Interviewer: The site on our target, a halobacterial output domain-containing protein, includes the chain's very first methionine. What surrounds it in this pair?

Target: MATLQAATTSTGAIVSDPQAVRELCESYCFGTLDWEVTDDGELTIWGFDDFEVYEARENGLPDYAGGIVTHEFLRELADHLEADEELDIQTAGFTKCRFPVLAKRYVVRDGEVLHTDLSSPEPIDE

Starting minibinder: SLEIIINLLIALAKVSPDRYEHFRSLFLNHRDDFLDIVEMFPDYIKKIKDPIDLYQYMVFQYKKTMKYNN

The predicted pose of the binder on its target:
């Protein structure tokens, strides 16, 4: 059995209220991922970890008992993107033996959240 | 490292015998996995001061490992 090795990156997206988004991100835990909202209001998320979001406990650690709240975070974030902005969050992972086991993508745009992952294969139309 | 795991076992024995037995059993059956888990995010683990919180982190990472090895 081998541990997961993953990476998450995002594009940048301009948010409408940078301080409100910093406070939003601070109320959640992103595992060991980093995030930044620049002075110009550009949000990015990145690191060498899976993208699974939890509520933050008072001590700053994840509330594992509350379960994964990735979709709740992204829906809240979607209300704070500037018009025509898009945040594209991609995660890939493999076992320590380099077997690919994780690929997923979230796109936040136009007030909505789009998601795909490895569990939803679709037929090709060729 | 092994020191982090031994120190966690010692601390759990004092504060939560049930969690001690559970983690001891997991570690003894999956030694190399837990050694790898300790080394995945070494700076993050050092920030976790409460032994119950560190136990929860270790079990969380172990369950994630199992999820992606099936």
């Amino acid at each position: 059995m081998a541990t997961l090795q993953a990476a998450t990156t995002s594009t940048g997206a301009i948010v409408s209220d940078p301080q409100a988004v910093r406070e939003l991100c601070e109320s959640y835990c992103f595992g060991t991922l980093d995030w930044e909202v620049t002075d110009d209001g550009e949000l990015t998320i990145w690191g060498f970890d899976d993208f699974e979001v939890y509520e933050a406990r008072e001590n700053g650690l994840p509330d594992y008992a509350g379960g994964i709240v990735t979709h709740e975070f992204l829906r809240e974030l979607a209300d704070h993107l500037e018009a025509d902005e898009e945040l594209d969050i991609q995660t890939a992972g493999f076992t320590k033996c380099r077997f690919p086991v994780l690929a997923k993508r979230y796109v936040v745009r136009d007030g909505e959240v789009l998601h795909t992952d490895l569990s939803s294969p679709e037929p090709i139309d060729e | 490292s092994l020191e982090i795991i031994i120190n966690l076992l010692i601390a759990l024995a004092k504060v939560s015998p049930d969690r001690y037995e559970h983690f001891r059993s997991l570690f003894l059956n999956h030694r190399d996995d837990f050694l790898d888990i300790v080394e995945m995010f070494p700076d993050y683990i050092k920030k976790i001061k409460d032994p119950i919180d560190l136990y929860q982190y270790m079990v969380f990472q172990y369950k994630k490992t199992m999820k992606y090895n099936n």

Designer: Binder His30, Asp33, Thr65, Met66 and Asn69 all gather around target Met1. All structures and effects here are computed rather than measured, and real binding may differ. Each variant is compared with the parent, the best design so far.

Interviewer: What does binder Ile48→Lys do?

Designer: It is predicted to weaken binding. Ile48, in a loop, rests against target Leu61. The variant cannot be placed reliably, but a charged side chain plausibly suits that hydrophobic neighbour less well.

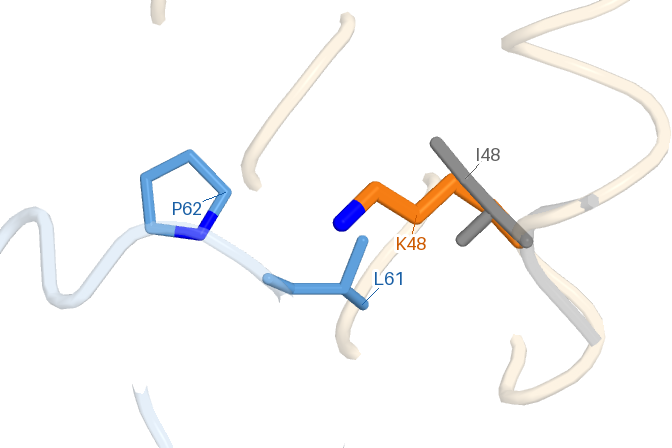
Ile48→Lys overlaid on the parent's pose near target Leu61 and Pro62, with the old side chain gray, the new orange and target residues blue. Here and below, any dashes link polar atoms that lie close in one sampled model; the text counts only contacts that most of the models share.

Interviewer: And Thr65→Ser, in the fifth helix?

Designer: Predicted affinity decreases. Thr65 lies against target Met1 and Thr3. Serine lacks its methyl group and may fill that space less well, though the variant's placement is uncertain.

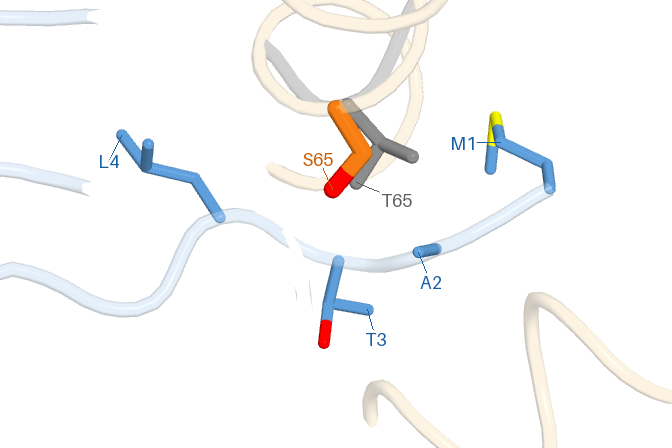
Thr65→Ser beside target Met1 through Leu4.

Interviewer: What about Phe60→His/Thr65→Asp?

Designer: Predicted binding is essentially unchanged. His60 keeps phenylalanine's contacts with target Tyr54 and Tyr64, adding a hydrogen bond to Tyr54. Asp65 leaves target Met1 but bonds to Leu4's backbone, while binder Lys64 loses its salt bridge to target Asp50. Gains and losses may cancel, and the parent stays.

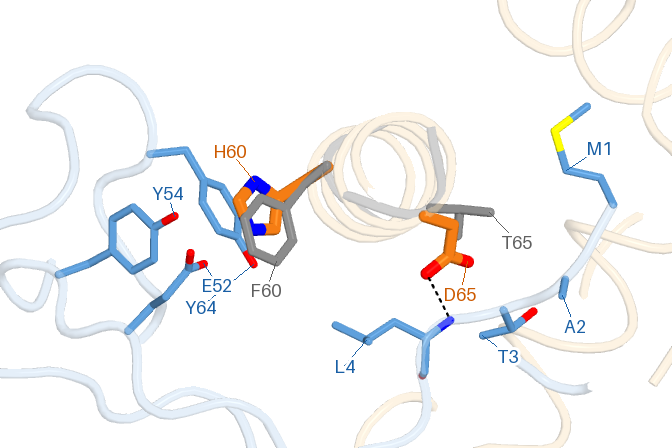
Phe60→His/Thr65→Asp with target Met1 through Leu4, Glu52, Tyr54 and Tyr64.

Interviewer: How does Phe23→Leu/Thr65→Ser fare?

Designer: The predicted effect is negative, with no dependable binding geometry. Phe23, in the second helix, has no consistent target contact. Serine is already unfavourable alone, so leucine's contribution is unclear.

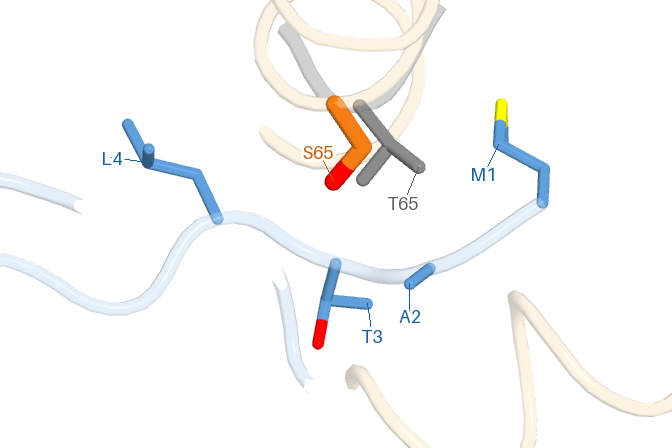
Thr65→Ser near target Met1, Ala2, Thr3 and Leu4.

Interviewer: And Met40→Gln/Tyr68→Ser?

Designer: The modelled interface deteriorates. Met40, in the third helix, touches target Thr3, while Tyr68, in the fifth, covers target Leu4, Val101 and Leu102. Lost hydrophobic packing is plausible, but the new contacts are uncertain and neither substitution can be singled out.

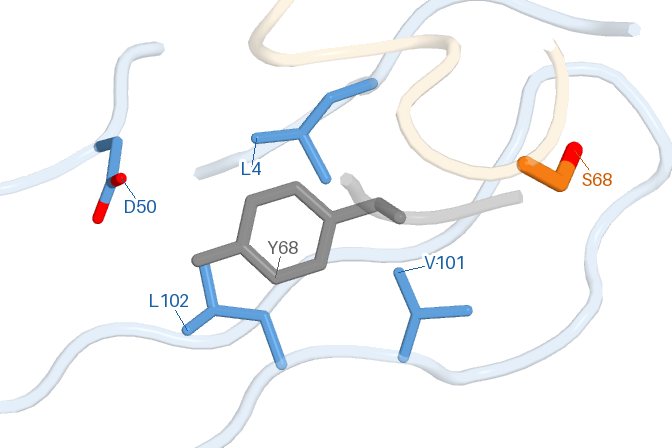
Tyr68→Ser overlaid on the parent's pose near target Leu4, Asp50, Val101 and Leu102.

Interviewer: What happens with Asp53→Val?

Designer: Binding is predicted to weaken. Asp53, in the fifth helix, forms a salt bridge with target Arg57, hydrogen-bonds to Asn59 and touches Leu61. Valine's position is unresolved, but its side chain can make neither polar interaction.

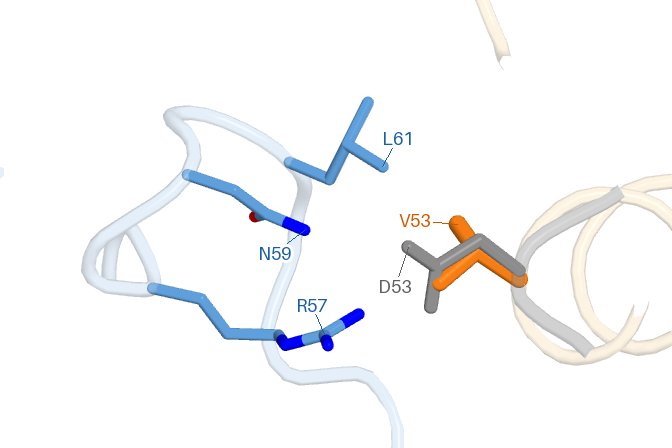
Asp53→Val overlaid on the parent's pose beside target Arg57, Asn59 and Leu61.

Interviewer: And Asp53→Trp/Phe60→Val?

Designer: Predicted affinity decreases, and no clear arrangement emerges. The pair removes both the charge facing target Arg57 and the ring against target Tyr54 and Tyr64. Either loss could matter.

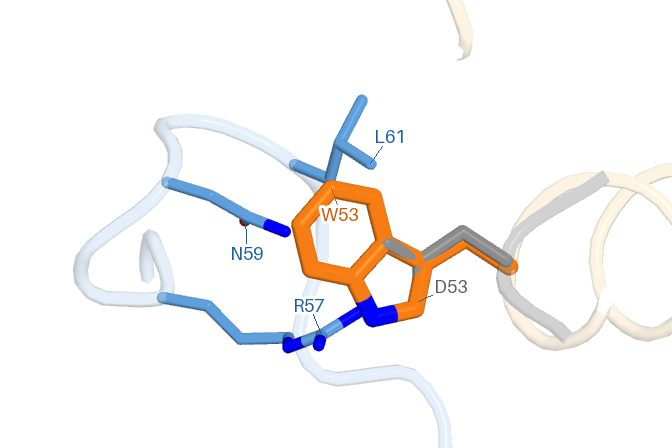
Asp53→Trp overlaid on the parent's pose beside target Arg57, Asn59 and Leu61.

Interviewer: What does Thr65→His give?

Designer: A negative predicted effect. Histidine may be too bulky for threonine's place against target Met1 and Thr3, although the complex is too uncertain to confirm that.

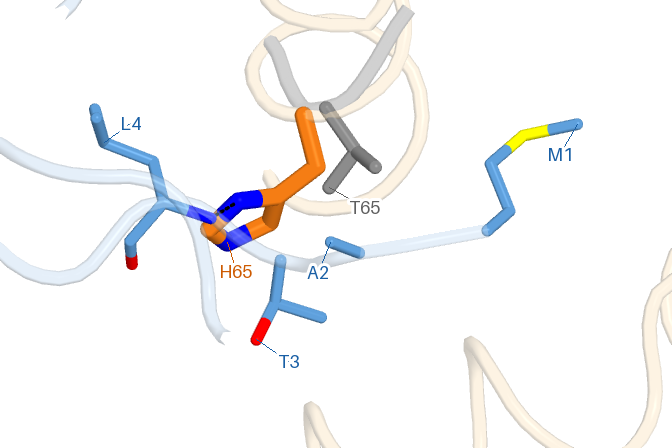
Thr65→His beside target Met1 through Leu4.

Interviewer: How about Tyr57→Phe, in the same helix?

Designer: It is predicted to strengthen binding. Tyrosine only grazes target Tyr64, whereas phenylalanine settles against Thr32, perhaps fitting better without the hydroxyl. Binder Asp33 and Asp36 gain hydrogen bonds to target Thr3, though a contact with target Phe48 and the salt bridge to Asp50 are lost. This becomes the parent.

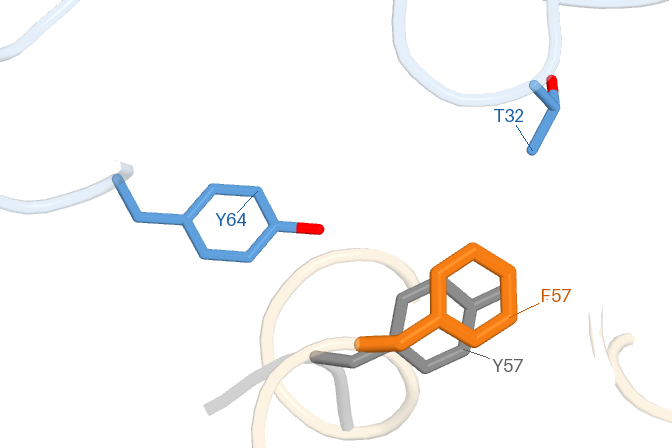
Tyr57→Phe with target Thr32 and Tyr64.

Interviewer: And Asp33→Val, in the third helix?

Designer: Predicted affinity increases greatly. Valine gives up aspartate's hydrogen bond to target Thr3 but stays against Met1, whose greasy side chain may prefer an uncharged neighbour. Binder Met40 shifts from target Thr3 to Gln5, and binder Thr65 bonds to target Leu4's backbone. Val33 is carried forward.

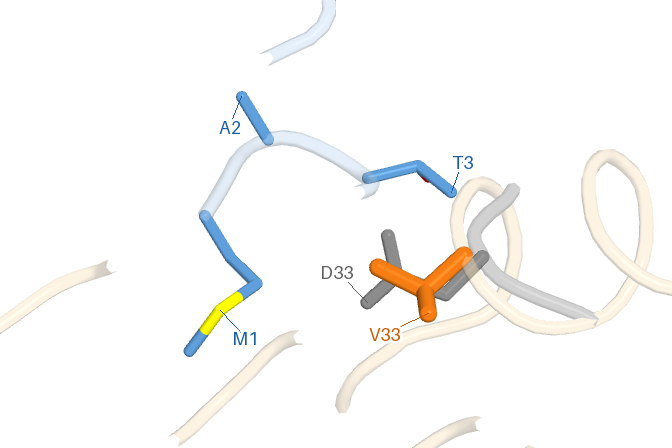
Asp33→Val with target Met1, Ala2 and Thr3.

Interviewer: What does Met40→Gln do alone?

Designer: The modelled interface deteriorates sharply. Packing against target Gln5 gives way to a hydrogen bond with Thr3, while binder Asp36, Gln61 and Thr65 lose hydrogen bonds to the target. Methionine's nonpolar chain may help seat the surrounding interface.

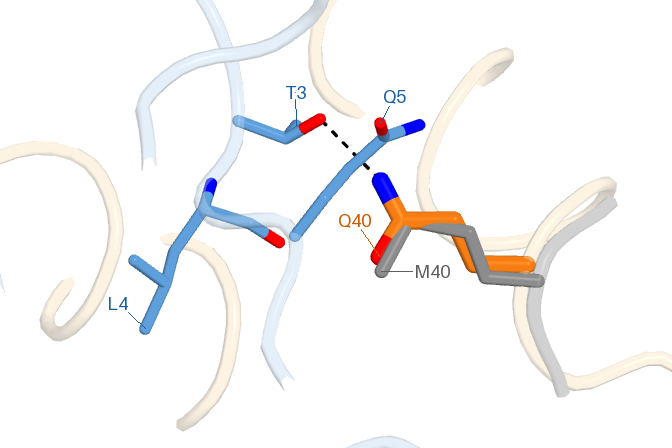
Met40→Gln with target Thr3, Leu4 and Gln5.

Interviewer: And Lys67→Gly?

Designer: The predicted effect is strongly negative. Lysine only brushes target Glu52, and glycine makes no lasting contact, so the contacts explain little. Glycine's flexibility might destabilise the fifth helix, where it sits.

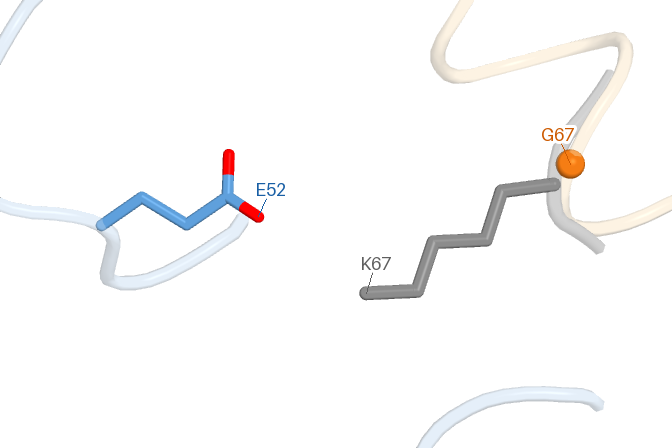
Lys67→Gly near target Glu52.

Interviewer: What about Val33→His/Phe60→His?

Designer: The modelled interface improves. His33 keeps valine's contact with target Met1 and adds packing and a hydrogen bond with Thr3. Phe60 touches target Tyr64, whereas His60 touches both Tyr54 and Tyr64 and hydrogen-bonds to Glu52 and Tyr54. Polar rings seem to suit these mixed surfaces, though neither earns separate credit. Both enter the parent.

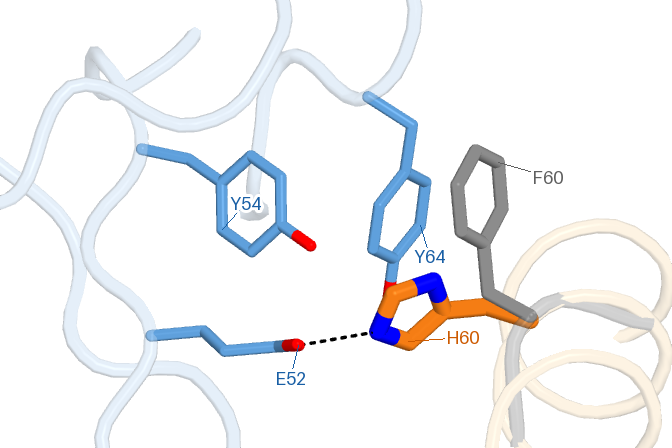
Phe60→His with target Glu52, Tyr54 and Tyr64.

Interviewer: How does Gln61→Glu, in the fifth helix, compare?

Designer: It is predicted to weaken binding. Glutamine hydrogen-bonds to target Asp49. Glutamate instead puts a negative charge beside that acid, probably causing repulsion.

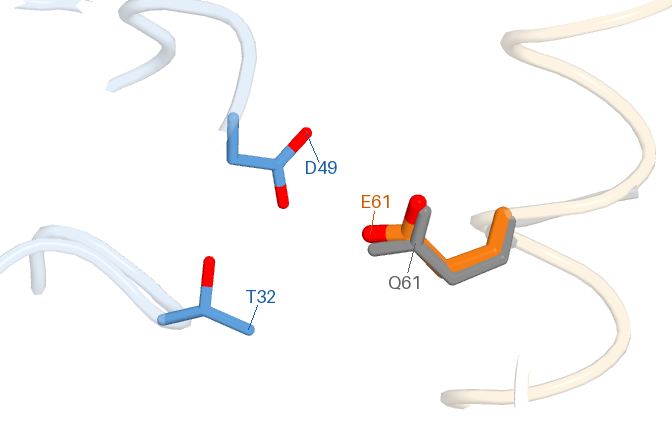
Gln61→Glu with target Thr32 and Asp49.

Interviewer: And Phe57→Asn?

Designer: Predicted affinity decreases steeply. Asparagine trades the ring's packing against target Thr32 for a hydrogen bond to Tyr64, and binder His60 and Gln61 lose their hydrogen bonds to the target. The nonpolar ring may keep this helix aligned.

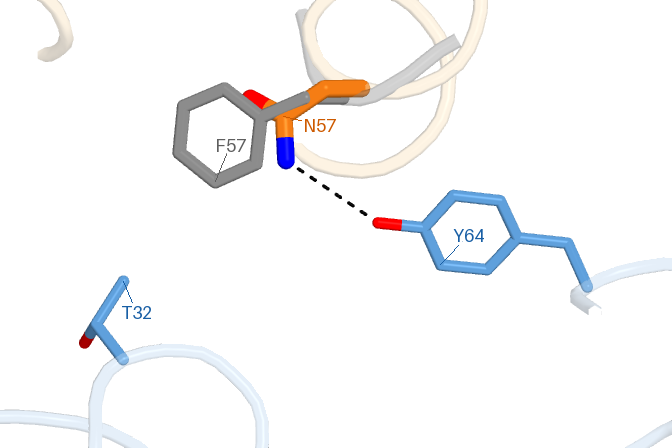
Phe57→Asn with target Thr32 and Tyr64.

Interviewer: What comes of His33→Val/Gln61→Lys?

Designer: Predicted affinity holds about level. Val33 retains target Met1 but loses Thr3, while Lys61 replaces the hydrogen bond to target Asp49 with a salt bridge. Binder Lys64 switches its own bridge from Asp49 to Asp50. These changes may offset each other, and neither substitution is kept.

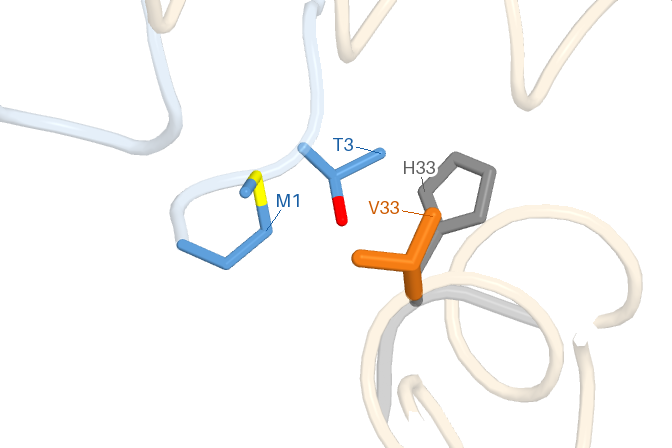
His33→Val with target Met1 and Thr3.

Interviewer: And Gln56→Glu/Thr65→Ile?

Designer: Binding is predicted to weaken greatly. Binder position 56, in the fifth helix, touches target Tyr64 either way. Ile65 loses threonine's contact with target Met1 and its bond to Leu4's backbone, and binder His30 and His33 also leave Met1. That suggests isoleucine fits poorly, but glutamate may contribute.

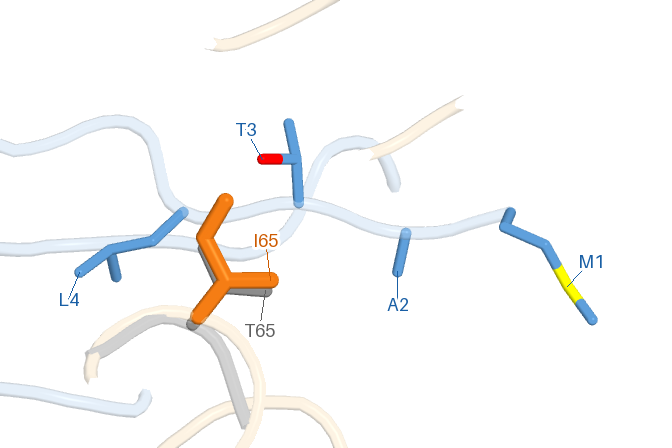
Thr65→Ile beside target Met1 through Leu4.

Interviewer: What about Asp36→Tyr, in the third helix?

Designer: The predicted effect is roughly neutral. Aspartate's hydrogen bond to target Thr3 and salt bridge with Lys96 disappear. Tyrosine lies against Thr3 and Gln5, and binder Met40 and Phe41 reach target Phe48, so packing may compensate. The parent stays.

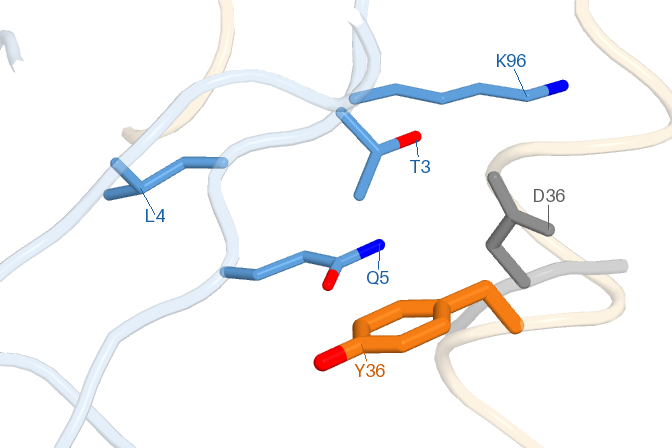
Asp36→Tyr with target Thr3, Leu4, Gln5 and Lys96.

Interviewer: Which design is best overall?

Designer: The one carrying Asp33→His/Tyr57→Phe/Phe60→His, predicted to bind far more strongly than the start, with a confidently modelled interface.

Its sequence: SLEIIINLLIALAKVSPDRYEHFRSLFLNHRDHFLDIVEMFPDYIKKIKDPIDLYQFMVHQYKKTMKYNN

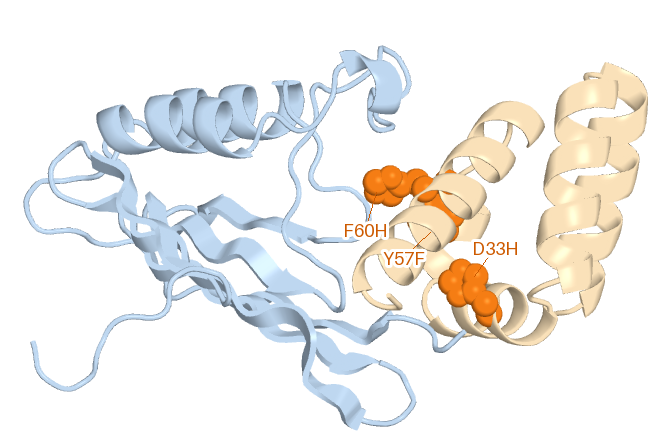
The whole final complex, with the target pale blue, the binder pale orange and side chains that differ from the start as orange spheres.

Interviewer: So what does this target want from a binder?

Designer: Around the target's N-terminus, the predictions favor methionine at binder position 40, uncharged histidine or valine at 33, and threonine at 65 for its compact packing and hydrogen bond to the backbone. Binder Tyr68 covers the adjacent hydrophobic patch, though no variant isolates its role, and position 36 accepts aspartate or tyrosine.

Elsewhere they favor nonpolar Ile48 against target Leu61, Phe57 against target Thr32, and acidic Asp53 facing target Arg57. Binder position 60 appears to suit a ring, histidine in the best design, and 61 a hydrogen-bond donor facing target Asp49. They argue against lysine at binder position 48, valine at 53, an acid at 61, polar amides at 40 or 57, serine or histidine at 65, and glycine at 67.